The target was a DUF2268 domain-containing protein from the bacterial family Bacillaceae, possibly a single domain of it. The site combined several helices with loops, including a stretch of two histidines and an arginine, and the binder was a 120-residue nanobody.

Target sequence: MTVVQTDQWLLQTNSNPLQICQKLKTSFSGFSTEDIYNLLTSYGMFRKPMKDCLEYVTSWRKQNLWNMIRKQFSKLRQKWNGPDIPIYIFPSDPLNKQLRIYHNGKSGLAFRNQIFLFISPKTTKQEIIALFTHEYNHVCRLTQYRKEESEYTLLDTIILEGLAENGVREQLGNAYLANWTNKYHAHQLKRFWKRMILPAISIPIHHRKHDVLLYGSYLYPKMLGYAVGYDVVYQYLTINNLTVKDIIPLSSETIAQLNDH

Starting nanobody: QLQLVETGGGLVKPGGSLRLSCVVSGFSAFFGWDAWVRQAPGKELEWVSDIYILGRYIYYADSVKGRFTISTDNAKNTLYLQMSSLKPEDTAVYYCARMVTENREVHFYWGQGTQVTVSS

Predicted structure:
């Protein structure tokens, strides 16, 4: 069970994010240090060395942060039949307004083979556990659903997100859910599905509208794909009296009730 | 700070050619769309062409297919639009734009535009 001691890395590098990315090169085959930096900072990692780095490390050690995540990791790995993968914990970017206002300084990034958590001093233990639970569900879905991620469509992405947050509800309860799960009324979500998502479900992950429909922007509701995805998965689980574990390997079309065969 | 600067516009006769350039500086978007968008006098914005993943995914508006070619030079952080067989209808201000997703939010960045005039 590999929760990497990134507290040691922060101290060893004087919280230099480029030197941290150099340590990650073995985890990113074929990526330069600058590529890794750009990727991780685009998902919320800190961008500059931090003068208060010792305060971050001391606080997280006092909270037993690494052991707390290790315990949750062991539990979810058994619950969802998931893989053993490295988990990295780093500071989030304190200058990122989106993270501060809407996410309390937290963000996560999951690959098939590793997880990154970006957190701030204001991020609570409950929020950190919820974030990890969400991201580990992604790892389980990515490894158990037999579709190549490069072939994902908008439908696959919204189901991926919907599964993860329904996993948070099942493991931790409603109090741990992200803001998008209660942002819209049921009648709005049905309208969003029918009018905005359903006509575009087959667009590939590389289509220019994919991220616009997923996160919202301009003419679309904020977190549209996330909110709809949560509801779609919730409805499927409820109608069929199933758990997230039961449906992790199922096709996105099945979960979205689009199979009429 | 991300900046986009267009060059290469000018006056050209019908049937002529121009190459527009857009130098992107300040921030390297790892997962973004680069685009050319134009606005003719009194007309709406028209999405001319876009490119994603270093040329793997390319789009052209029907009005320019076969005449315009979009490309990038990642080493120079430069987006190009090669325009040939130009028509008076191609007269417009041409903007380069970049769409970037960061921290679960979609951002659009625009250049200031370069004038292309096709006139006999």
């Amino acid at each position: 069970m590999t929760v990497v001691q990134t507290d040691q890395w922060l101290l060893q590098t004087n919280s230099n994010p480029l030197q941290i990315c150099q340590k990650l090169k073995t985890s990113f085959s074929g990526f330069s240090t600058e590529d890794i930096y750009n990727l991780l900072t685009s998902y919320g990692m800190f961008r500059k060395p931090m003068k208060d780095c010792l305060e971050y490390v001391t606080s997280w050690r006092k909270q037993n942060l690494w052991n707390m995540i290790r315990k949750q990791f062991s539990k979810l790995r058994q619950k969802w039949n998931g893989p053993d993968i490295p988990i990295y914990i780093f500071p989030s970017d304190p200058l990122n307004k989106q993270l501060r206002i809407y996410h309390n300084g937290k963000s996560g990034l999951a690959f098939r083979n590793q997880i990154f958590l970006f957190i701030s001093p204001k991020t609570t233990k409950q929020e950190i556990i919820a974030l990890f639970t969400h991201e580990y569900n992604h790892v389980c879905r990515l490894t158990q659903y037999r579709k190549e991620e490069s072939e994902y469509t908008l439908l696959d992405t919204i189901i991926l997100e919907g599964l993860a947050e329904n996993g948070v509800r099942e493991q931790l309860g409603n109090a741990y859910l992200a803001n998008w799960t209660n942002k819209y009324h049921a009648h709005q979500l049905k309208r969003f599905w029918k009018r905005m998502i359903l006509p575009a479900i087959s667009i590939p992950i590389h289509h220019r509208k994919h991220d616009v429909l997923l996160y919202g922007s301009y003419l679309y509701p904020k977190m549209l794909g996330y909110a709809v995805g949560y509801d779609v998965v919730y409805q499927y689980l409820t109608i069929n009296n199933l758990t997230v574990k039961d449906i992790i390997p199922l096709s996105s079309e099945t979960i979205a009730q689009l199979n009429d065969h | 700070q991300l900046q986009l600067v267009e060059t290469g516009g000018g006056l050209v006769k019908p049937g002529g050619s121009l190459r527009l350039s857009c130098v992107v500086s300040g921030f390297s978007a790892f997962f973004g769309w680069d685009a050319w968008v134009r606005q003719a006098p009194g007309k709406e914005l028209e999405w001319v062409s876009d490119i994603y993943i270093l040329g793997r995914y390319i789009y052209y508006a029907d009005s320019v297919k076969g005449r315009f070619t979009i490309s990038t030079d990642n080493a120079k952080n430069t987006l190009y639009l090669q325009m040939s067989s130009l028509k008076p209808e191609d007269t417009a201000v041409y903007y380069c734009a970049r769409m970037v997703t960061e921290n679960r939010e979609v951002h659009f960045y625009w250049g200031q535009g370069t004038q292309v005039t096709v006139s006999s």

Every structure and binding verdict here came from computation rather than experiment. Numbering runs sequentially along each chain, not by an antibody scheme. A script made each candidate by editing the template, meaning the best design so far.

## Candidate 1: W33D+E102T

The binder's Trp33, in CDR1, lay against target His206, His207 and Arg208, while Glu102 in CDR3 touched target Ser42 and formed a salt bridge with Arg47. Adding W33D+E102T was predicted to make binding much weaker. No reliable pose emerged, perhaps because a broad ring and a charge pair vanished together.

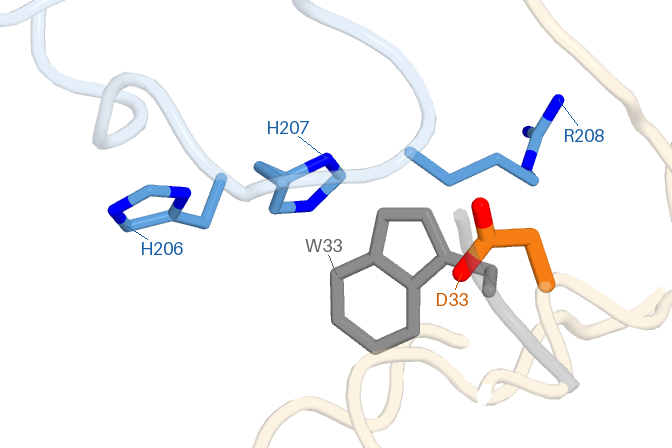
W33D beside target His206, His207 and Arg208, with the old side chain gray, the new one orange and target residues blue. Here and below, any dashes link polar atoms that lie close in one sampled model; some don't hold up in repeat predictions, and the text doesn't count them.

## Candidate 2: Y57R+E105R+F108D

Tyr57 in CDR2 rested on target His206. In CDR3, Glu105 met target Gln98 and Phe108 grazed Tyr218. This variant's estimated affinity was far below the template's. It could not be placed with confidence, leaving no contacts to show which charge change mattered.

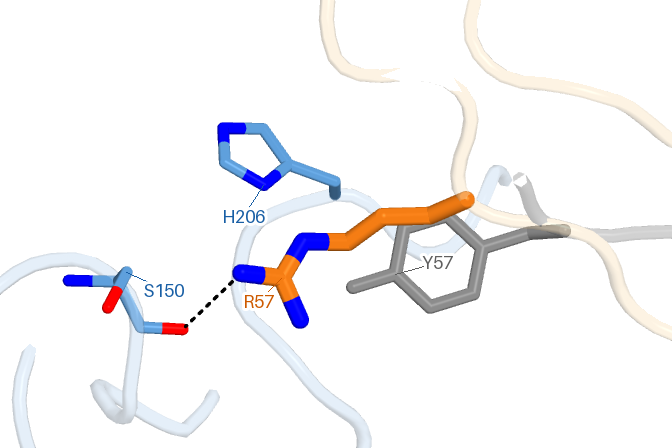
Y57R with target Ser150 and His206.

## Candidate 3: Y57H+R104K

Tyr57 again started against target His206. Arg104 in CDR3 paired with target Glu135, leaned on Tyr215 and hydrogen-bonded to Tyr226. With Y57H+R104K, the modelled association improved, and this became the template.

His57 added a hydrogen bond to His206, while Lys104 kept only the Tyr215 contact. The binder's Phe30 and Phe31 also gained contacts with target Asn38 and Tyr43. Together, these gains may have outweighed the lost salt bridge.

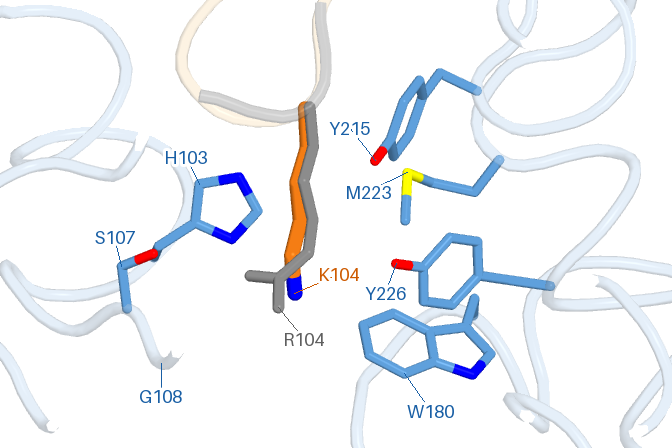
R104K among target Trp180, Tyr215, Met223 and Tyr226.

## Candidate 4: M99Q+V106Y

In CDR3, Met99 lay along target Arg208, and Val106 nestled against Asp211, Val212 and Tyr215. All told, the variant was predicted to bind far more weakly. It had no dependable pose. Tyrosine may have been too large for valine's spot, though the more polar Gln99 could also have been responsible.

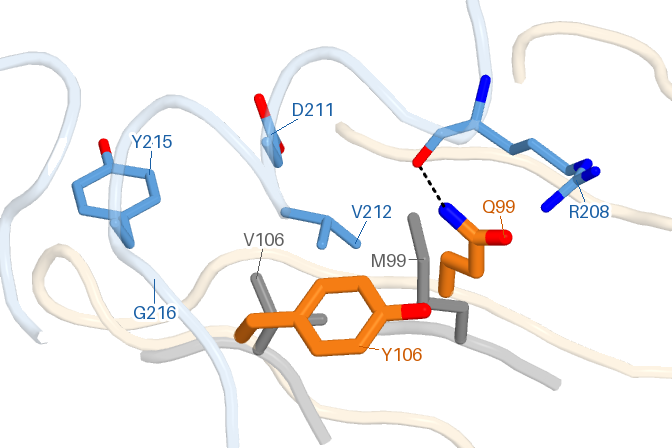
V106Y and M99Q near target Arg208, Asp211, Val212 and Tyr215.

## Candidate 5: F30L+Y59F+V106W

Phe30 in CDR1 touched target Asp35, Asn38 and Leu39, Tyr59 in CDR2 had no steady partner, and Val106 sat against target Asp211, Val212 and Tyr215. Adding these edits was expected to weaken binding sharply. The pose was again uncertain. A second large ring at 106 fitted the idea of crowding without isolating it.

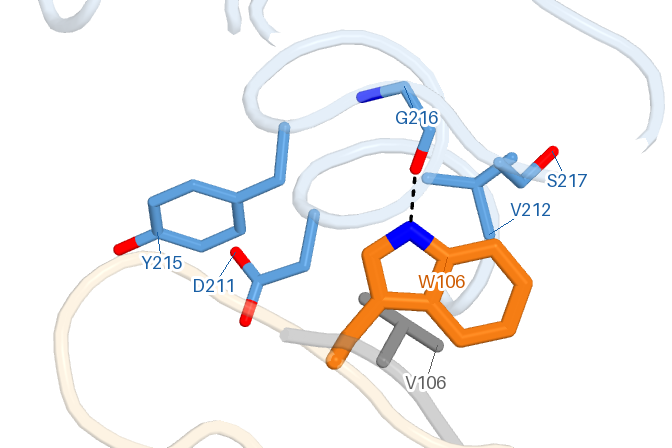
V106W with target Asp211, Val212 and Tyr215.

## Candidate 6: N103V+V106I

Asn103 in CDR3 made a backbone-to-backbone hydrogen bond with target Ser42 and also bonded to the backbone of Gly44. Val106 still met target Asp211, Val212 and Tyr215. The variant's affinity was estimated to be higher than the template's, and both edits were kept.

Val103 preserved the Ser42 bond and settled against target Tyr43 and Leu99. Ile106 kept valine's partners, and the binder's Met99 reached target Val212, although Thr101 lost its packing against Asp211. Modest, branched side chains probably suited these nonpolar surfaces.

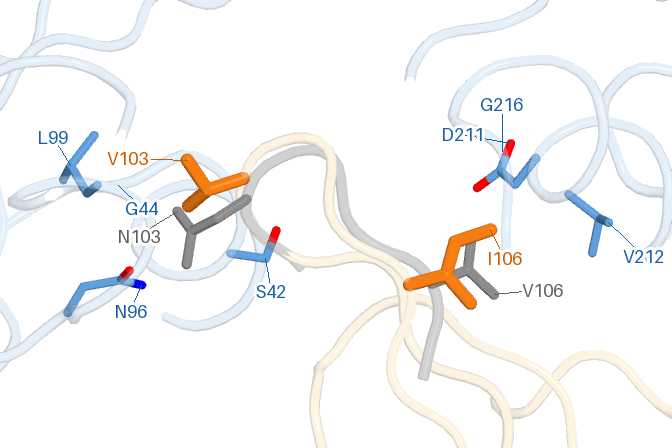
N103V and V106I with target Ser42, Leu99, Asp211 and Val212.

## Candidate 7: D50P+V103A+E105A

Asp50 in CDR2 formed a salt bridge with target Arg208. Val103 held target Ser42, Tyr43 and Leu99, and Glu105 bonded to Gln98 and Lys222. With these edits, the computed association deteriorated greatly. No convincing pose was found. Lost charge pairs, thinner packing or a backbone strained by proline could each have contributed.

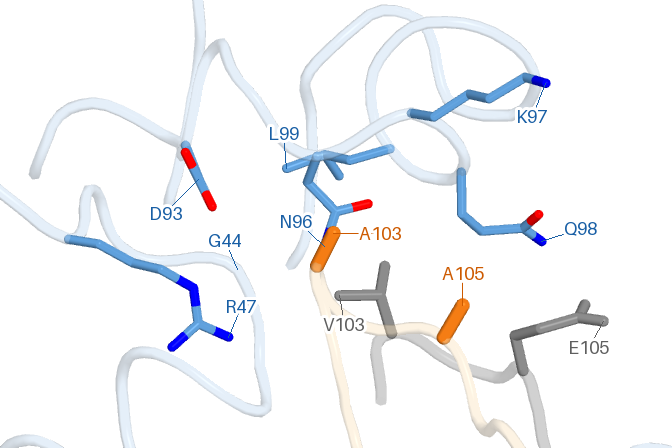
V103A and E105A overlaid on the template's pose, near target Asn96, Gln98 and Leu99.

## Candidate 8: F30W+G55S+F108Y

The binder's Phe30 touched the target's Phe31, Asn38 and Leu39. Gly55 in CDR2 had no regular contact, and Phe108 rested on target Tyr218. Overall, the variant was predicted to bind more strongly and became the template.

Tyr108 stayed on Tyr218 and added a hydrogen bond to target Ser217, a possible source of the gain. Ser55 only brushed target His206, and Trp30 had no steady contact in this model.

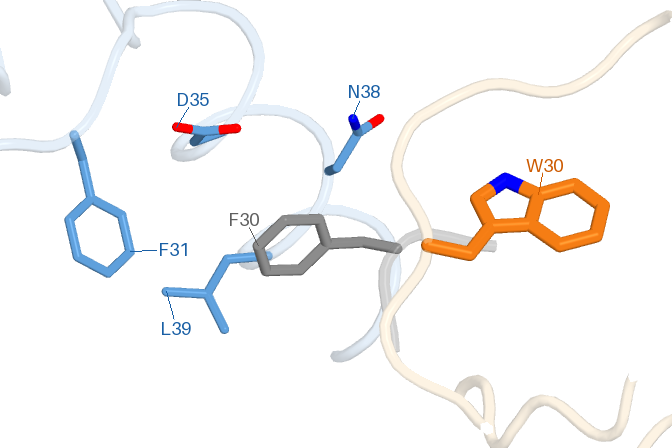
F30W beside target Phe31, Asp35, Asn38 and Leu39.

## Candidate 9: S28F+K104P

Ser28 in CDR1 grazed target Asn38, while Lys104 lay against target Tyr215, Met223 and Tyr226. Adding S28F+K104P was predicted to make binding much weaker.

Phe28 found no lasting partner, and Pro104 met target Gln98, Leu99 and His103 instead. Val103 gained a backbone bond to target Asn96, but CDR3 lost other packing, including against target Ser42 and Val212. This suggested that rigid proline had reshaped the loop.

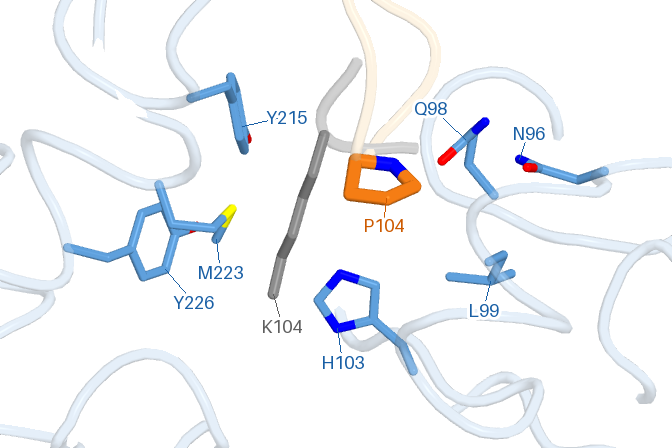
K104P with target Gln98, Leu99, His103, Tyr215 and Tyr226.

## Candidate 10: W33F+S55T+E105G

Trp33 hydrogen-bonded to the backbone of target His206 and covered that residue, His207, Arg208 and Asp211. Ser55 skimmed His206, and Glu105 touched target Gln98. The variant's estimated affinity fell far short of the template's.

Phe33 retained only Arg208, Thr55 and Gly105 made glancing contacts, and Tyr108 lost its bond to target Ser217. The smaller ring, lacking tryptophan's hydrogen-bond donor, was a plausible cause, as was a loop loosened by glycine.

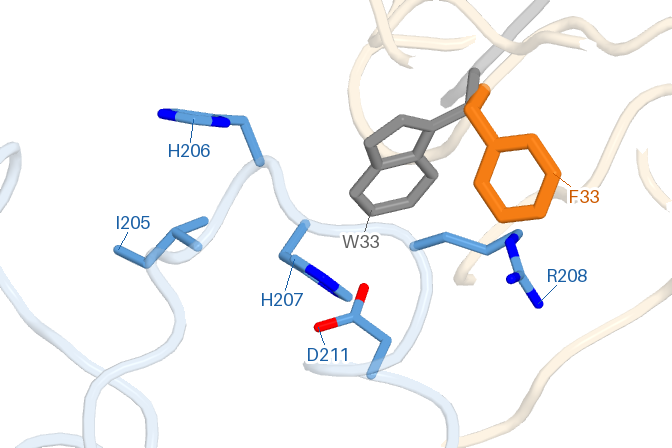
W33F with target His206, His207, Arg208 and Asp211.

## Candidate 11: H57Y+T101V+H107N

His57 hydrogen-bonded to target His206. In CDR3, Thr101 bonded to target Asp211 and touched Tyr215, while His107 had no stable partner. With these edits, the modelled association worsened greatly.

Tyr57 spread over target Pro204, His206 and His207, Val101 kept Tyr215, and Asn107 stayed unengaged. The hydrogen bonds from 57 and 101 were gone, along with some contacts elsewhere, and tyrosine's wider reach apparently did not compensate.

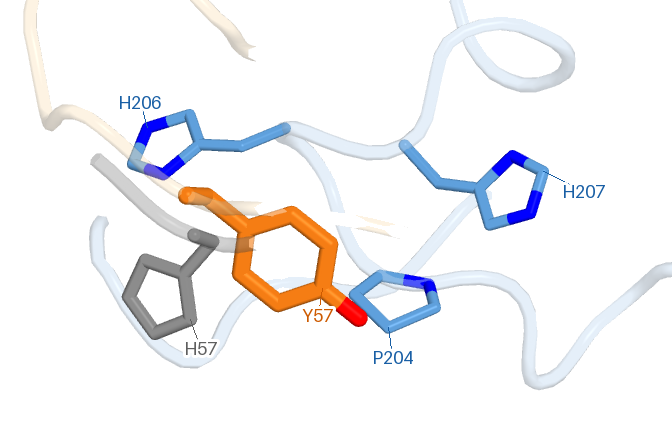
H57Y beside target Pro204, His206 and His207.

## Candidate 12: W33Y+Y52V+Y59S

Trp33 spanned target His206 through Arg208 and reached Asp211. In CDR2, Tyr52 touched His206, and Tyr59 by now hydrogen-bonded to it and met His207. All told, the variant was expected to bind much more weakly.

Tyr33 kept only Arg208, Val52 stayed on His206, and Ser59 lost steady contact. Arg208 also lost its salt bridge with the binder's Asp50 and its packing with Met99. Shrinking these aromatic residues probably undermined the surface cradling this stretch.

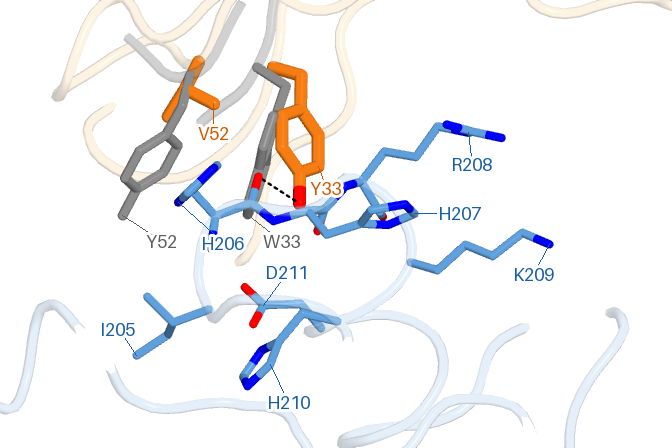
W33Y and Y52V along target Ile205 through Asp211.

## Candidate 13: F31I+L54R

The binder's Phe31, in CDR1, leaned on target Leu39, while Leu54 in CDR2 had no consistent contact. The variant's affinity was estimated to exceed the template's, so both edits were carried forward.

Ile31 sat against target Tyr43, Arg54 found no steady partner, and Tyr108 lost its bond to target Ser217. Isoleucine may have fitted the helix better, but the contacts did not clearly explain the gain.

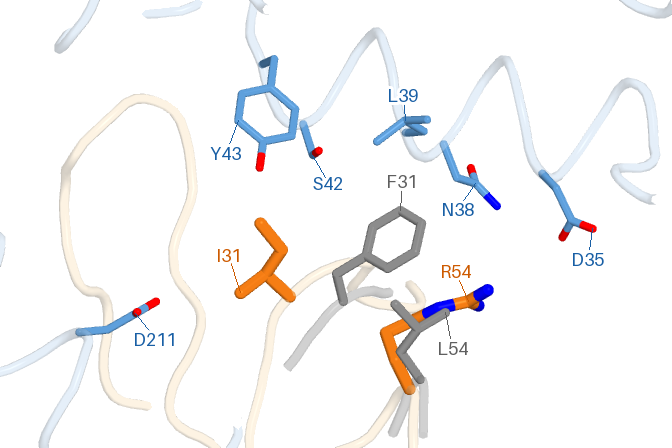
F31I and L54R with target Leu39, Ser42 and Tyr43.

## Candidate 14: W30F+W33Y

In this template, Trp30 lay against target Phe31, Asp35, Asn38 and Leu39, and Trp33 still held His206, His207, Arg208 and Asp211. With W30F+W33Y, the predicted association deteriorated sharply.

Phe30 had no steady contact. Tyr33 bonded to the backbones of His206 and His207 and kept Arg208, but no longer reached Asp211. Hydrogen bonds alone seemed unable to replace the tryptophans' broad surfaces.

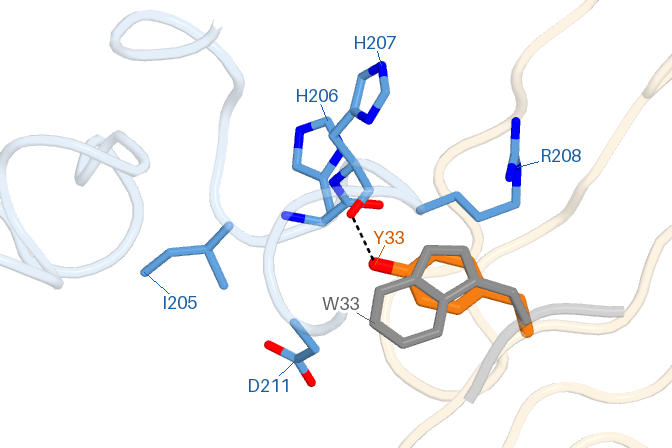
W33Y with target His206, His207, Arg208 and Asp211.

## Candidate 15: I31N+E102P

Ile31 rested on target Tyr43, and Glu102 touched target Ser42 and paired with Arg47. On balance, the variant was predicted to bind more weakly.

Asn31 hydrogen-bonded to target Asp211, which lost contact with the binder's Ile106, and Pro102 only grazed Ser42. The new bond likely failed to repay the missing salt bridge and nonpolar packing.

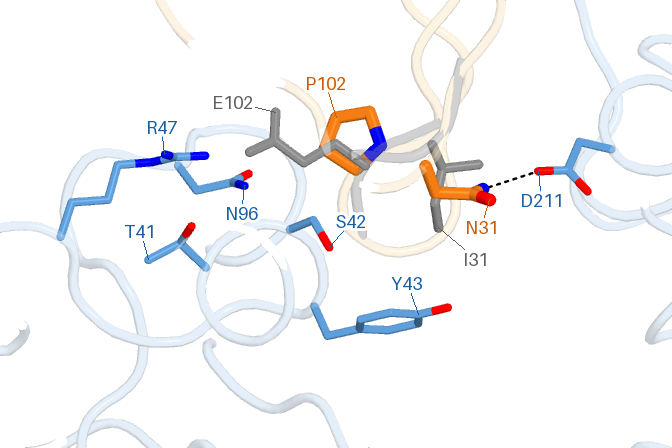
E102P and I31N with target Ser42, Tyr43, Arg47 and Asp211.

## What this target wants from a binder

Candidate 13 was the best overall, with a confidently modelled interface and far better predicted binding than the start. It carried F30W+F31I+L54R+G55S+Y57H+N103V+R104K+V106I+F108Y.

Final sequence: QLQLVETGGGLVKPGGSLRLSCVVSGFSAWIGWDAWVRQAPGKELEWVSDIYIRSRHIYYADSVKGRFTISTDNAKNTLYLQMSSLKPEDTAVYYCARMVTEVKEIHYYWGQGTQVTVSS

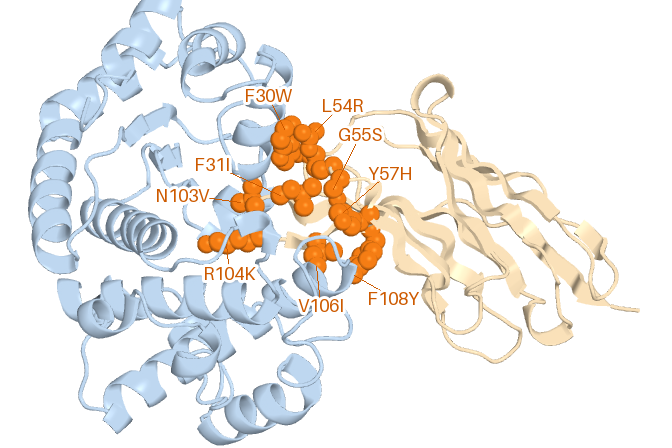
The final complex, with the target pale blue, the binder pale orange and side chains that differ from the start as orange spheres.

Every candidate combined edits, so preferences at single positions remained inferences. Around target His206, His207 and Arg208, the predictions favored an aromatic surface able to hydrogen-bond: the binder's Trp33, Tyr52, His57 and Tyr59. Acidic Asp50 paired with the arginine, while Met99 and framework Trp47 packed against it.

Along the target surface from Phe31 to Tyr43, they favored the binder's large Trp30 and branched Ile31. In CDR3, they favored compact, nonpolar Val103 against target Tyr43 and Leu99, and Ile106 against Val212. Thr101 supplied a hydrogen bond to target Asp211 and Glu102 a negative charge for Arg47, while the long Lys104 lay against Tyr215 and Tyr226, and Glu105 against Gln98.

The predictions disfavored designs that replaced Trp33, put large rings at 106, removed the acids at 50, 102 or 105, or introduced proline at 50, 102 or 104.